# Side-chain swaps in a nanobody modelled against RsmD

Target, the 16S rRNA methyltransferase RsmD from Actinomycetota: MRIVAGRFGGRRLVAPPGRATRPTSDRVREALFSILGPLDGERVLDLFAGSGALGLEALSRGAASATLVERAPGALRALRANVEALGAPAEVVAADARSFLRSAREQGAEYDLVFLDPPYRAASGLGRDLELEPVLAAGARVVAESDRRSPLDLSLPVTDERRYGDTLIRIHTLP

Starting binder, a nanobody: QVQLQESGGGLVQPGGSLRLSCAASGTISKIKIMGWYRQAPGKERELVASITSKGYTNYAESVEGRFTISRDNVKNTLYLQMNSLKPEDTAMYYCRDILFRSWGQGTQVTVSS

This is the structural model for those sequences.
Amino acid sequence: MRIVAGRFGGRRLVAPPGRATRPTSDRVREALFSILGPLDGERVLDLFAGSGALGLEALSRGAASATLVERAPGALRALRANVEALGAPAEVVAADARSFLRSAREQGAEYDLVFLDPPYRAASGLGRDLELEPVLAAGARVVAESDRRSPLDLSLPVTDERRYGDTLIRIHTLP
Amino acid sequence: QVQLQESGGGLVQPGGSLRLSCAASGTISKIKIMGWYRQAPGKERELVASITSKGYTNYAESVEGRFTISRDNVKNTLYLQMNSLKPEDTAMYYCRDILFRSWGQGTQVTVSS
Repeated sequence: MRIVAGRFGGRRLVAPPGRATRPTSDRVREALFSILGPLDGERVLDLFAGSGALGLEALSRGAASATLVERAPGALRALRANVEALGAPAEVVAADARSFLRSAREQGAEYDLVFLDPPYRAASGLGRDLELEPVLAAGARVVAESDRRSPLDLSLPVTDERRYGDTLIRIHTLP
Repeated sequence: QVQLQESGGGLVQPGGSLRLSCAASGTISKIKIMGWYRQAPGKERELVASITSKGYTNYAESVEGRFTISRDNVKNTLYLQMNSLKPEDTAMYYCRDILFRSWGQGTQVTVSS
């Protein structure tokens, strides 16, 4: 997989080892970031970062920062290797998403763009359990990737929805 | 909460240099990403440069090659070295923990020809 556009455009990313999960294709990422538009100044949170493809693409396209949360050791190794190879201004956090969000809320952190691409087994009920709203800036967007047959259920308004095969992408906006 | 205070602004001629400082009231080693923003008259605030706790940097295209961000964890200070200054660099400059919700008063940089 590759960064599609921006500062790091064309750079290859190392994938996590032995995963059954398929990363979002380069074409789907290109389409998603076209919908998202300009990202200059955006503070990005990727709660299930994997290789970091989404958060690193956002940085490549002008985001101010990216916080890349991942708990799996193999995924963390790939994620850290990708950040180091790019020299990207990203922070890697080894934590589960719930623990990270609790800490971020307590510290008063605020994000403009949040990616949710959880592993298949964790999707049910995840949106309510994560308690995203306390860390969202006004007008923040949450990009939820799920299987179209088992959508992530977030309480935020859906402002855009796209399908790519079995993958459902919803963009939610905090008013 | 770490409080940050900007200083080092002033009036300078085109082509000149300034070094901005951002003093912290506490330990900056725990701040994951710090940055400098600027706001020119009639424009919105924009990110100028950022630096992570591990030293990775990012620069706005308009300042790349001329400005250098750095941090000194011993002195708890964030710096912005600004070289080859141009009139379009005139702005109020702010340092911050990028994830923090509030802004300080900033320090004025004026590049007058």

The target site of interest spans the strands carrying Arg43, Ser65 and Glu91, neighbouring helices, and loops around Arg7, Ala64, Pro89, Glu110 and Pro134. All structures and binding effects here are computed estimates that only experiments could confirm.

Residues are numbered sequentially along each chain, not by an antibody scheme. Each mutant is made from, and compared with, the best design so far, called the reference. The first reference is the starting nanobody, which has no reliable modelled placement on the target.

## 1. I33A+N58Q

Q: Would you expect I33A+N58Q to destabilise the complex?

A: Yes, it is likely destabilised. The swaps shrink a hydrophobic side chain in CDR1 and lengthen an amide in CDR2. Neither design docks convincingly, so contacts cannot explain the loss. The reference stays.

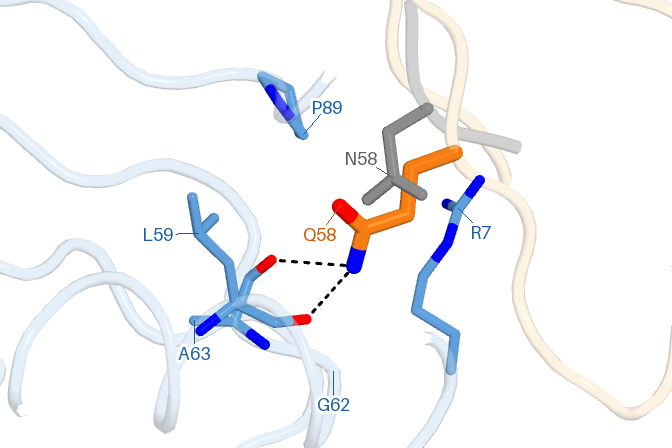
N58Q near target Arg7, Leu59 and Ala63, with the old side chain gray, the new one orange and target residues blue. Each close-up shows one of several predicted models, with close polar atoms joined by dashes; the description keeps to bonds found in a majority of the models.

## 2. R101L

Q: In short, what is the expected effect of R101L on binding?

A: It is expected to diminish binding, and is dropped. Leucine removes a positive charge and hydrogen-bond donors from CDR3. That may matter, but no dependable placement shows a partner for either residue.

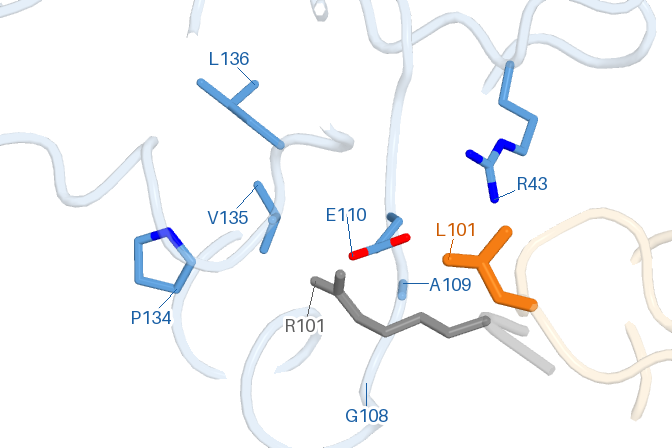
R101L near target Glu110 and Pro134.

## 3. T57I+L99D

Q: What does T57I+L99D do to the strength of the complex?

A: It is predicted to weaken it, so neither swap is kept. CDR2 loses a hydroxyl, while CDR3 trades a hydrophobic group for a charge that is costly to bury. With docking unresolved, the cause is unclear.

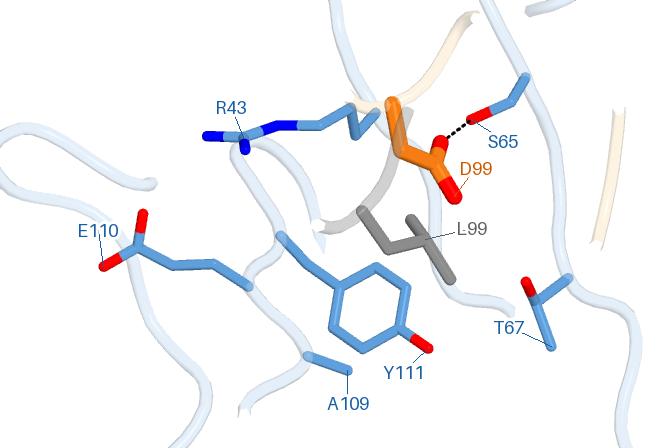
L99D near target Arg43, Glu110 and Tyr111.

## 4. K32Y+I98L+R101G

Q: What would you expect if K32Y+I98L+R101G were tested against the target?

A: Expect weaker binding, likely. CDR1 exchanges a positive charge for an aromatic ring, and CDR3 has one side chain reshaped and its arginine removed. No trustworthy contacts separate these effects, and the reference stands.

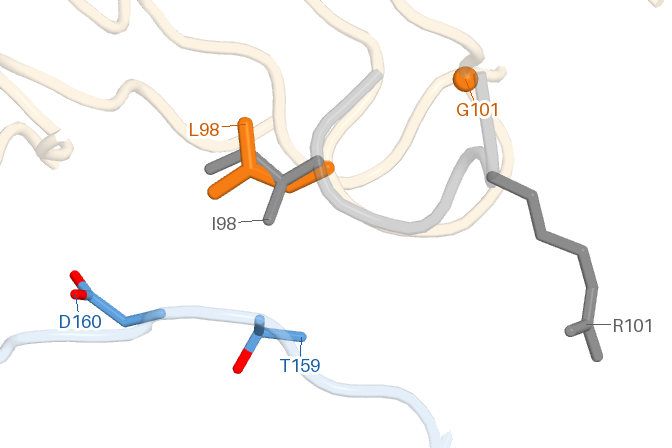
R101G and I98L near target Thr159 and Asp160, with the old binder laid onto the new pose.

## 5. Y56D+R101K

Q: How does Y56D+R101K change binding?

A: It erodes predicted binding and is set aside. Aspartate replaces an aromatic ring in CDR2, while lysine keeps the CDR3 charge without arginine's broad, flat tip. Placement remains uncertain, so either could be responsible.

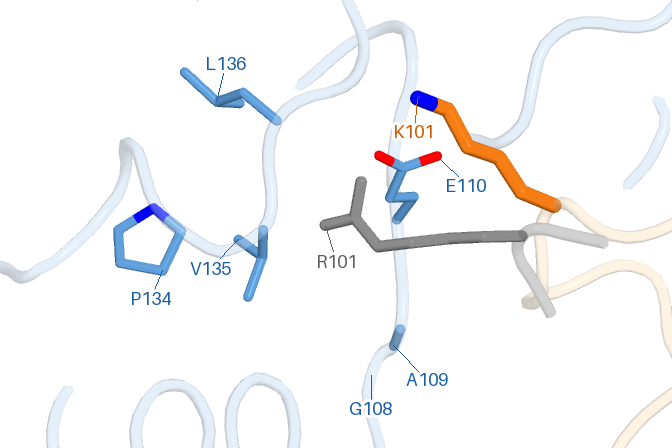
R101K near target Gly108, Glu110 and Pro134.

## 6. R96W

Q: Would you expect R96W to destabilise the complex?

A: Yes, the model suggests so, and Arg96 stays. A bulky neutral ring replaces a flexible charged chain at the base of CDR3. Neither version settles on the target clearly enough to show why.

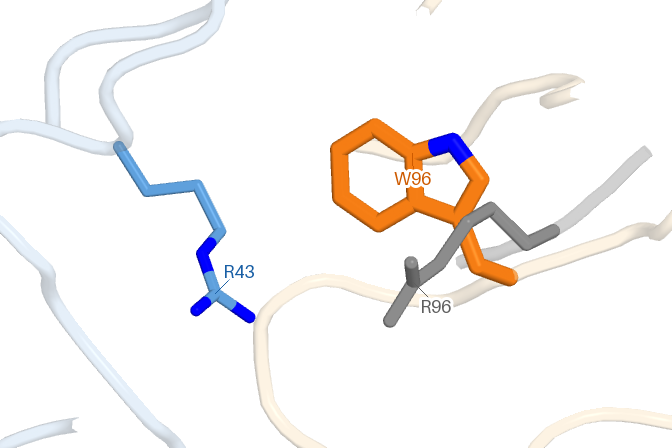
R96W near target Arg43.

## 7. K32N

Q: Briefly, what is the expected effect of K32N on binding?

A: It is expected to enhance binding, and the mutant becomes the reference. The nanobody now takes a defined position on the target. Yet the shorter, neutral Asn32 in CDR1 only grazes target Glu91, too little contact to explain the gain.

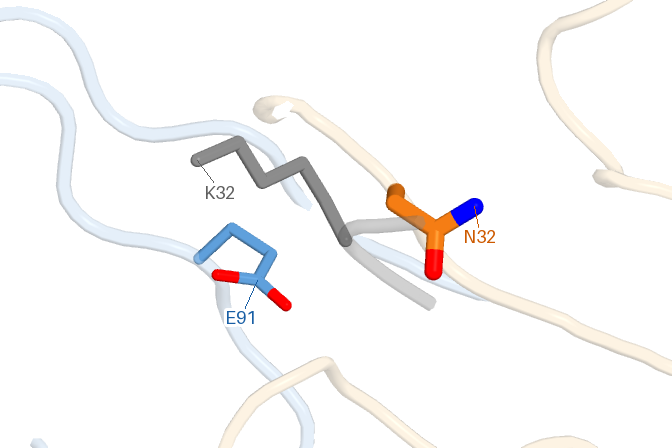
K32N near target Glu91.

## 8. S50N+R96S+R101N

Q: What does S50N+R96S+R101N do to the strength of the complex?

A: It weakens it greatly in the prediction, and is discarded. In the reference, Ser50 in CDR2 brushes target Ala64, and Arg96 sits near the like-charged target Arg43. Binder Arg101 packs against target Glu110, forms a salt bridge with it, and hydrogen-bonds to the backbone of target Pro134.

The mutant has no reliable placement. Short, neutral asparagine cannot form that salt bridge, a plausible cause, though the swaps are not separated.

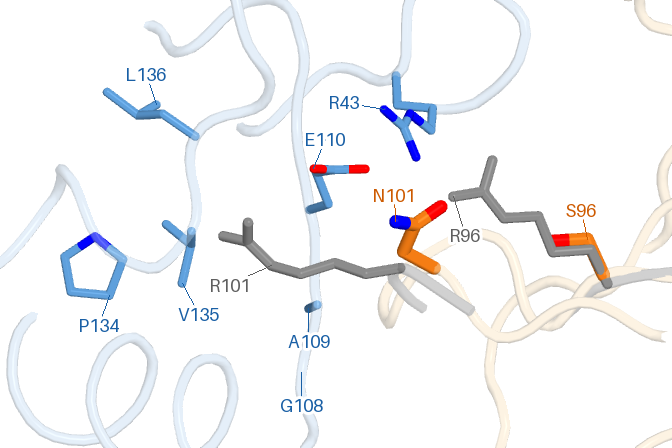
R101N and R96S near target Arg43, Glu110 and Pro134, with the mutant laid onto the earlier design's pose.

## 9. S29N+Y56F

Q: What would you expect if S29N+Y56F were tested against the target?

A: Probably weaker binding, so the reference holds. Ser29 in CDR1 hydrogen-bonds to target Gln107, and Tyr56 in CDR2 rests on target Gly87 and Ala88. Both swaps remove a hydroxyl, and docking becomes uncertain. Asparagine may fit the hydrogen bond poorly, or tyrosine may offer more than its ring.

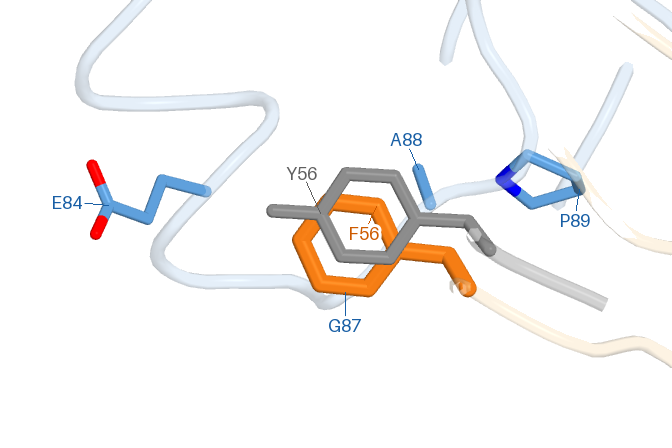
Y56F near target Glu84, Gly87, Ala88 and Pro89.

## 10. T52S+N58Q

Q: How does T52S+N58Q change binding?

A: It boosts predicted binding greatly, giving a new reference. In CDR2, Ser52 lies against target Pro89 as threonine did. Gln58 keeps asparagine's hydrogen bond to target Arg7 and its packing on Pro89, and adds hydrogen bonds to the target backbone at Leu59 and Ala63. Binder Phe100 also gains packing on target Gly108 and Ala109.

Glutamine's extra carbon plausibly brings its amide within reach of that backbone. However, N58Q was also in the unfavorable first mutant, so any benefit seems to depend on context, and credit belongs to the pair.

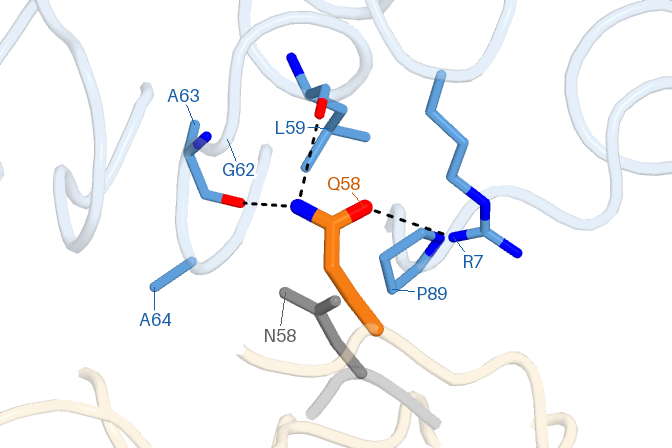
N58Q near target Arg7, Leu59, Ala63 and Pro89.

## 11. L99V+F100L

Q: Would you expect L99V+F100L to destabilise the complex?

A: No, it is likely much more stable, and both swaps carry forward. In CDR3, Val99 gives up leucine's packing on target Arg43 but keeps Ala109, Tyr111 and a backbone-to-backbone hydrogen bond with Glu110. Leu100 retains phenylalanine's contacts with target Gln107 and Ala109, but not Gly108.

Binder Gln58 and Arg101 gain hydrogen bonds to the target backbone at Ala64 and Gly108, respectively. Binder Ile31 leaves the target's own Phe100, and binder Ile98 loses its backbone bond to target Arg43. The smaller side chains may let the nanobody settle better, though the mixed contact changes do not establish this.

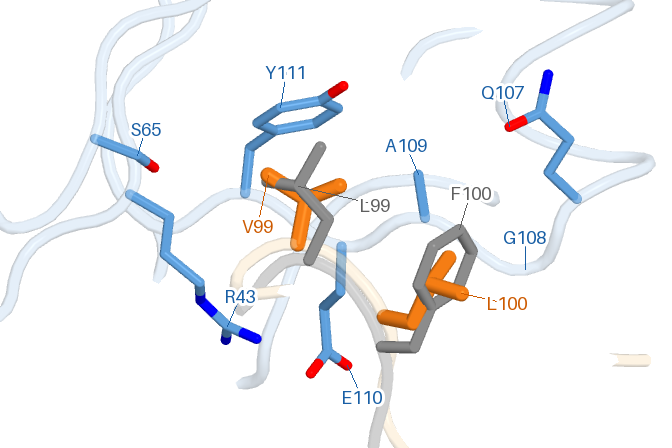
L99V and F100L near target Arg43, Gln107, Ala109 and Tyr111.

## 12. S53G+R96F

Q: In short, what is the expected effect of S53G+R96F on binding?

A: It is expected to diminish binding sharply, and is dropped. Ser53 in CDR2 hydrogen-bonds to target Glu91 through both backbone and side chain. Glycine lacks the hydroxyl and may loosen the loop. Phe96 removes the like charge beside target Arg43, yet the mutant no longer docks convincingly. Either swap could be the cause.

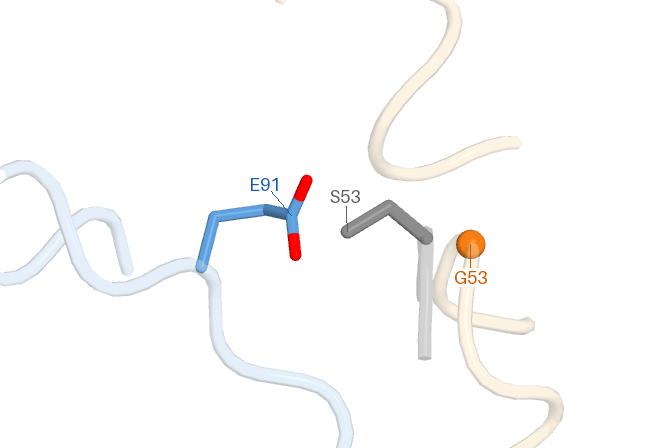
S53G near target Glu91.

## 13. N32K+I33A+V99L

Q: What does N32K+I33A+V99L do to the strength of the complex?

A: It strengthens the modelled complex, and this mutant becomes the reference. Asn32 skimmed target Glu91 and Gln107, while the restored lysine skims only Glu91. Ile33 packed on target Ser65, Ala90 and Glu91, whereas alanine just brushes Ser65 and Glu91. The restored Leu99 regains target Arg43 in place of Ala109, keeping Tyr111 and the backbone bond to Glu110.

Framework Leu47 now packs on target Gly41. Binder Ser50 gains a hydrogen bond to the target's Ala64 backbone as binder Gln58 loses its own. Gln58 also leaves target Pro89 and bonds to Arg7, and binder Ile31 leaves target Val93.

A smaller residue 33 may let the interface shift toward CDR2, but no swap is isolated. Evidently the earlier K32N and L99V are not essential in this setting.

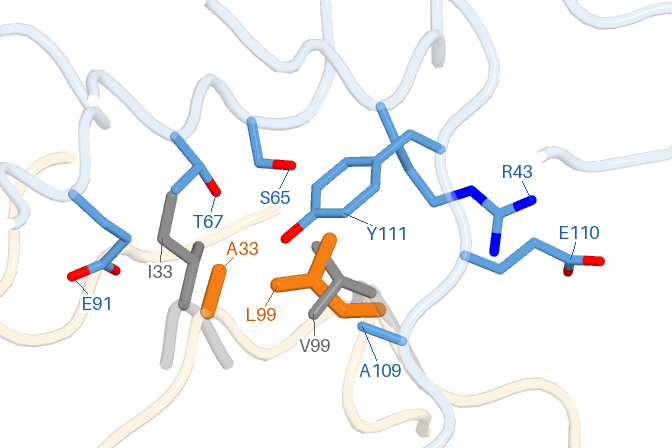
V99L and I33A near target Arg43, Ser65, Glu91 and Tyr111.

## 14. S50P+S53D

Q: What would you expect if S50P+S53D were tested against the target?

A: Expect much weaker binding, so both serines stay. Pro50 packs on target Ala64 and Pro89 but cannot donate serine's hydrogen bond to the Ala64 backbone. Asp53 loses the bonds to target Glu91 and finds no lasting partner, plausibly because the two acids repel.

The damage spreads along CDR2: Thr57 and Gln58 lose their hydrogen bonds to target Arg7, and Gln58 comes off target Gly62.

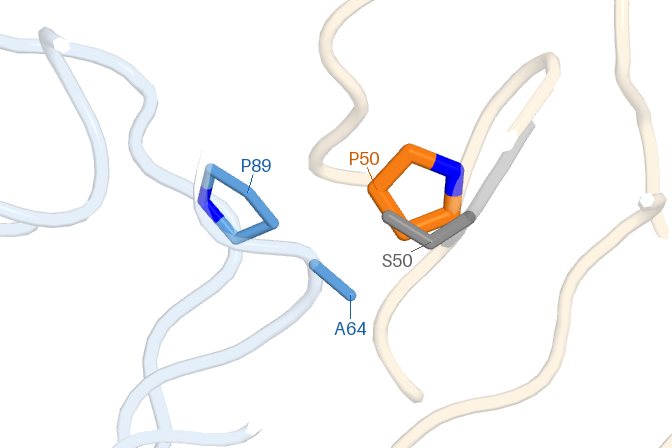
S50P near target Ala64 and Pro89.

## 15. S52Y+R96Q+R101G

Q: How does S52Y+R96Q+R101G change binding?

A: It erodes predicted binding severely and is set aside, with no dependable placement left. Tyrosine may be too large where Ser52 meets target Pro89. Gly101 cannot reproduce arginine's links to target Glu110 and Pro134. Any relief from neutralising binder position 96 beside target Arg43 fails to compensate.

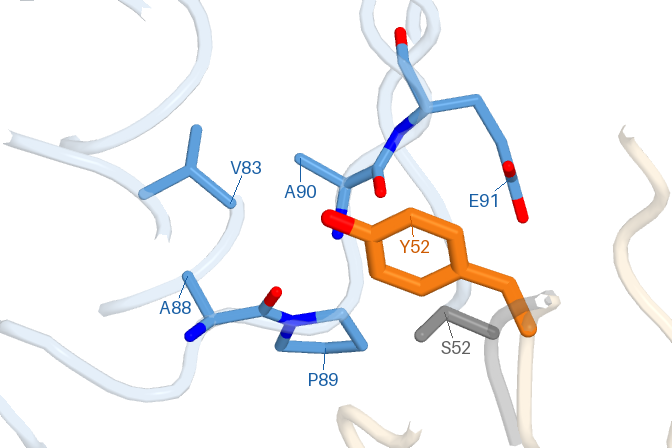
S52Y near target Val83, Pro89 and Glu91, with the mutant laid onto the earlier design's pose.

## 16. L99P+R101H

Q: Would you expect L99P+R101H to destabilise the complex?

A: Yes, it is likely destabilised substantially, and the reference stays. Leu99 packs on target Arg43 and Tyr111 and pairs with the Glu110 backbone. Proline lacks a backbone NH and could disrupt that pairing. Histidine, shorter than Arg101 and mostly neutral, is a poor salt-bridge partner for Glu110. Either change could explain why the docking becomes unreliable.

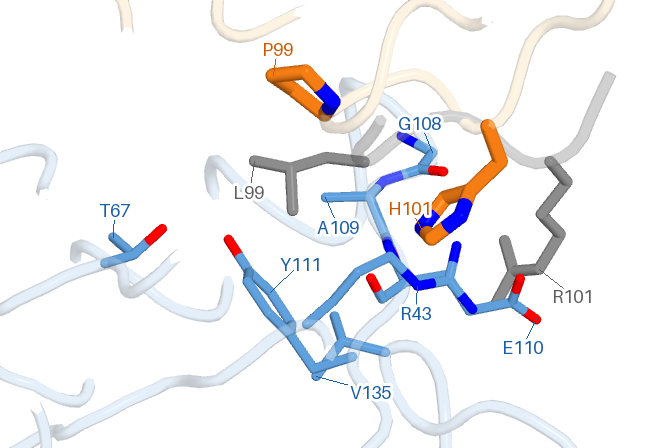
L99P and R101H near target Arg43, Glu110 and Tyr111, with the mutant laid onto the earlier design's pose.

## 17. K32Q+K54H

Q: Briefly, what is the expected effect of K32Q+K54H on binding?

A: It is expected to diminish binding sharply, and is not kept. Lys32 in CDR1 only grazes target Glu91, and Lys54 in CDR2 has no persistent partner, yet the mutant loses its defined placement. Contacts do not explain this. Losing positive charge near the acidic Glu91 might contribute, although neutral Asn32 was favorable earlier.

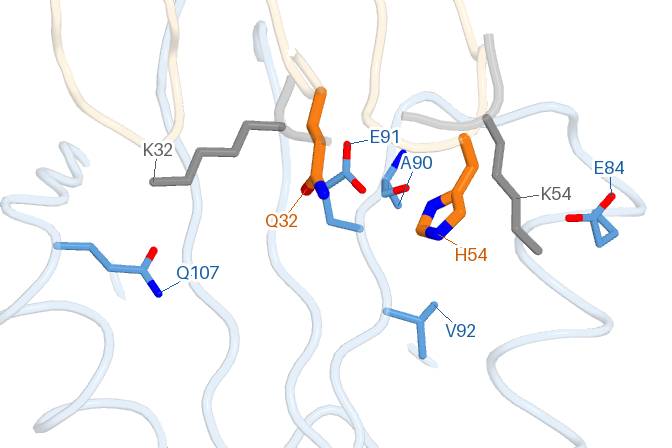
K54H and K32Q near target Glu84, Glu91 and Gln107, with the mutant laid onto the earlier design's pose.

## The overall best design

Mutant 13 is the best, with a confidently modelled interface and far better predicted binding than the start. Its net change is I33A+T52S+N58Q+F100L.

Its sequence: QVQLQESGGGLVQPGGSLRLSCAASGTISKIKAMGWYRQAPGKERELVASISSKGYTQYAESVEGRFTISRDNVKNTLYLQMNSLKPEDTAMYYCRDILLRSWGQGTQVTVSS

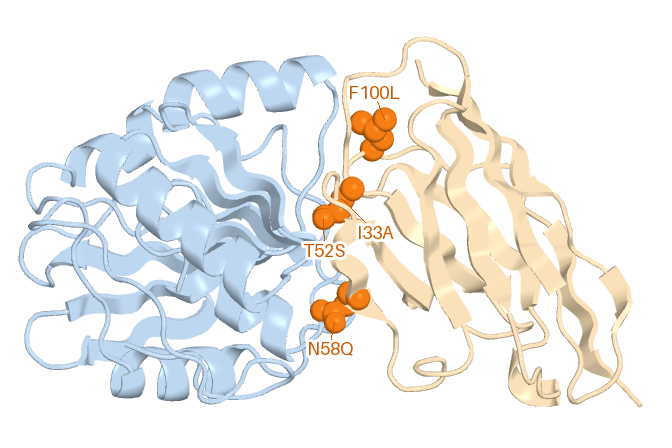
The whole complex, with the target pale blue, the binder pale orange and side chains that differ from the start as orange spheres.

## What this target wants from a binder

In CDR2, the predictions favor small polar side chains: Ser50 bonding to the target's Ala64 backbone, Ser52 against Pro89, and Ser53 bonding to Glu91. They also favor a longer amide, Gln58, reaching target Arg7 and the Leu59 and Ala63 backbone. Binder Tyr56 covers the target at Glu84 and Gly87 to Pro89, and the Thr57 backbone holds target Arg7.

In CDR3, they favor aliphatic Ile98 and Leu99 around target Arg43, with backbones free to bond to target Arg43 and Glu110, respectively. Position 101 seems to need arginine's reach and charge for target Glu110 and Pro134, since every mutant replacing it fares worse. Framework Leu47 adds packing on target Gly41 and Ala64.

The predictions argue against proline at binder positions 50 or 99, bulk at 52, and acid or glycine at 53, although each was tried only alongside other swaps. They also discourage replacing binder Arg96: despite the like charge nearby, no mutant that removes it improves predicted binding.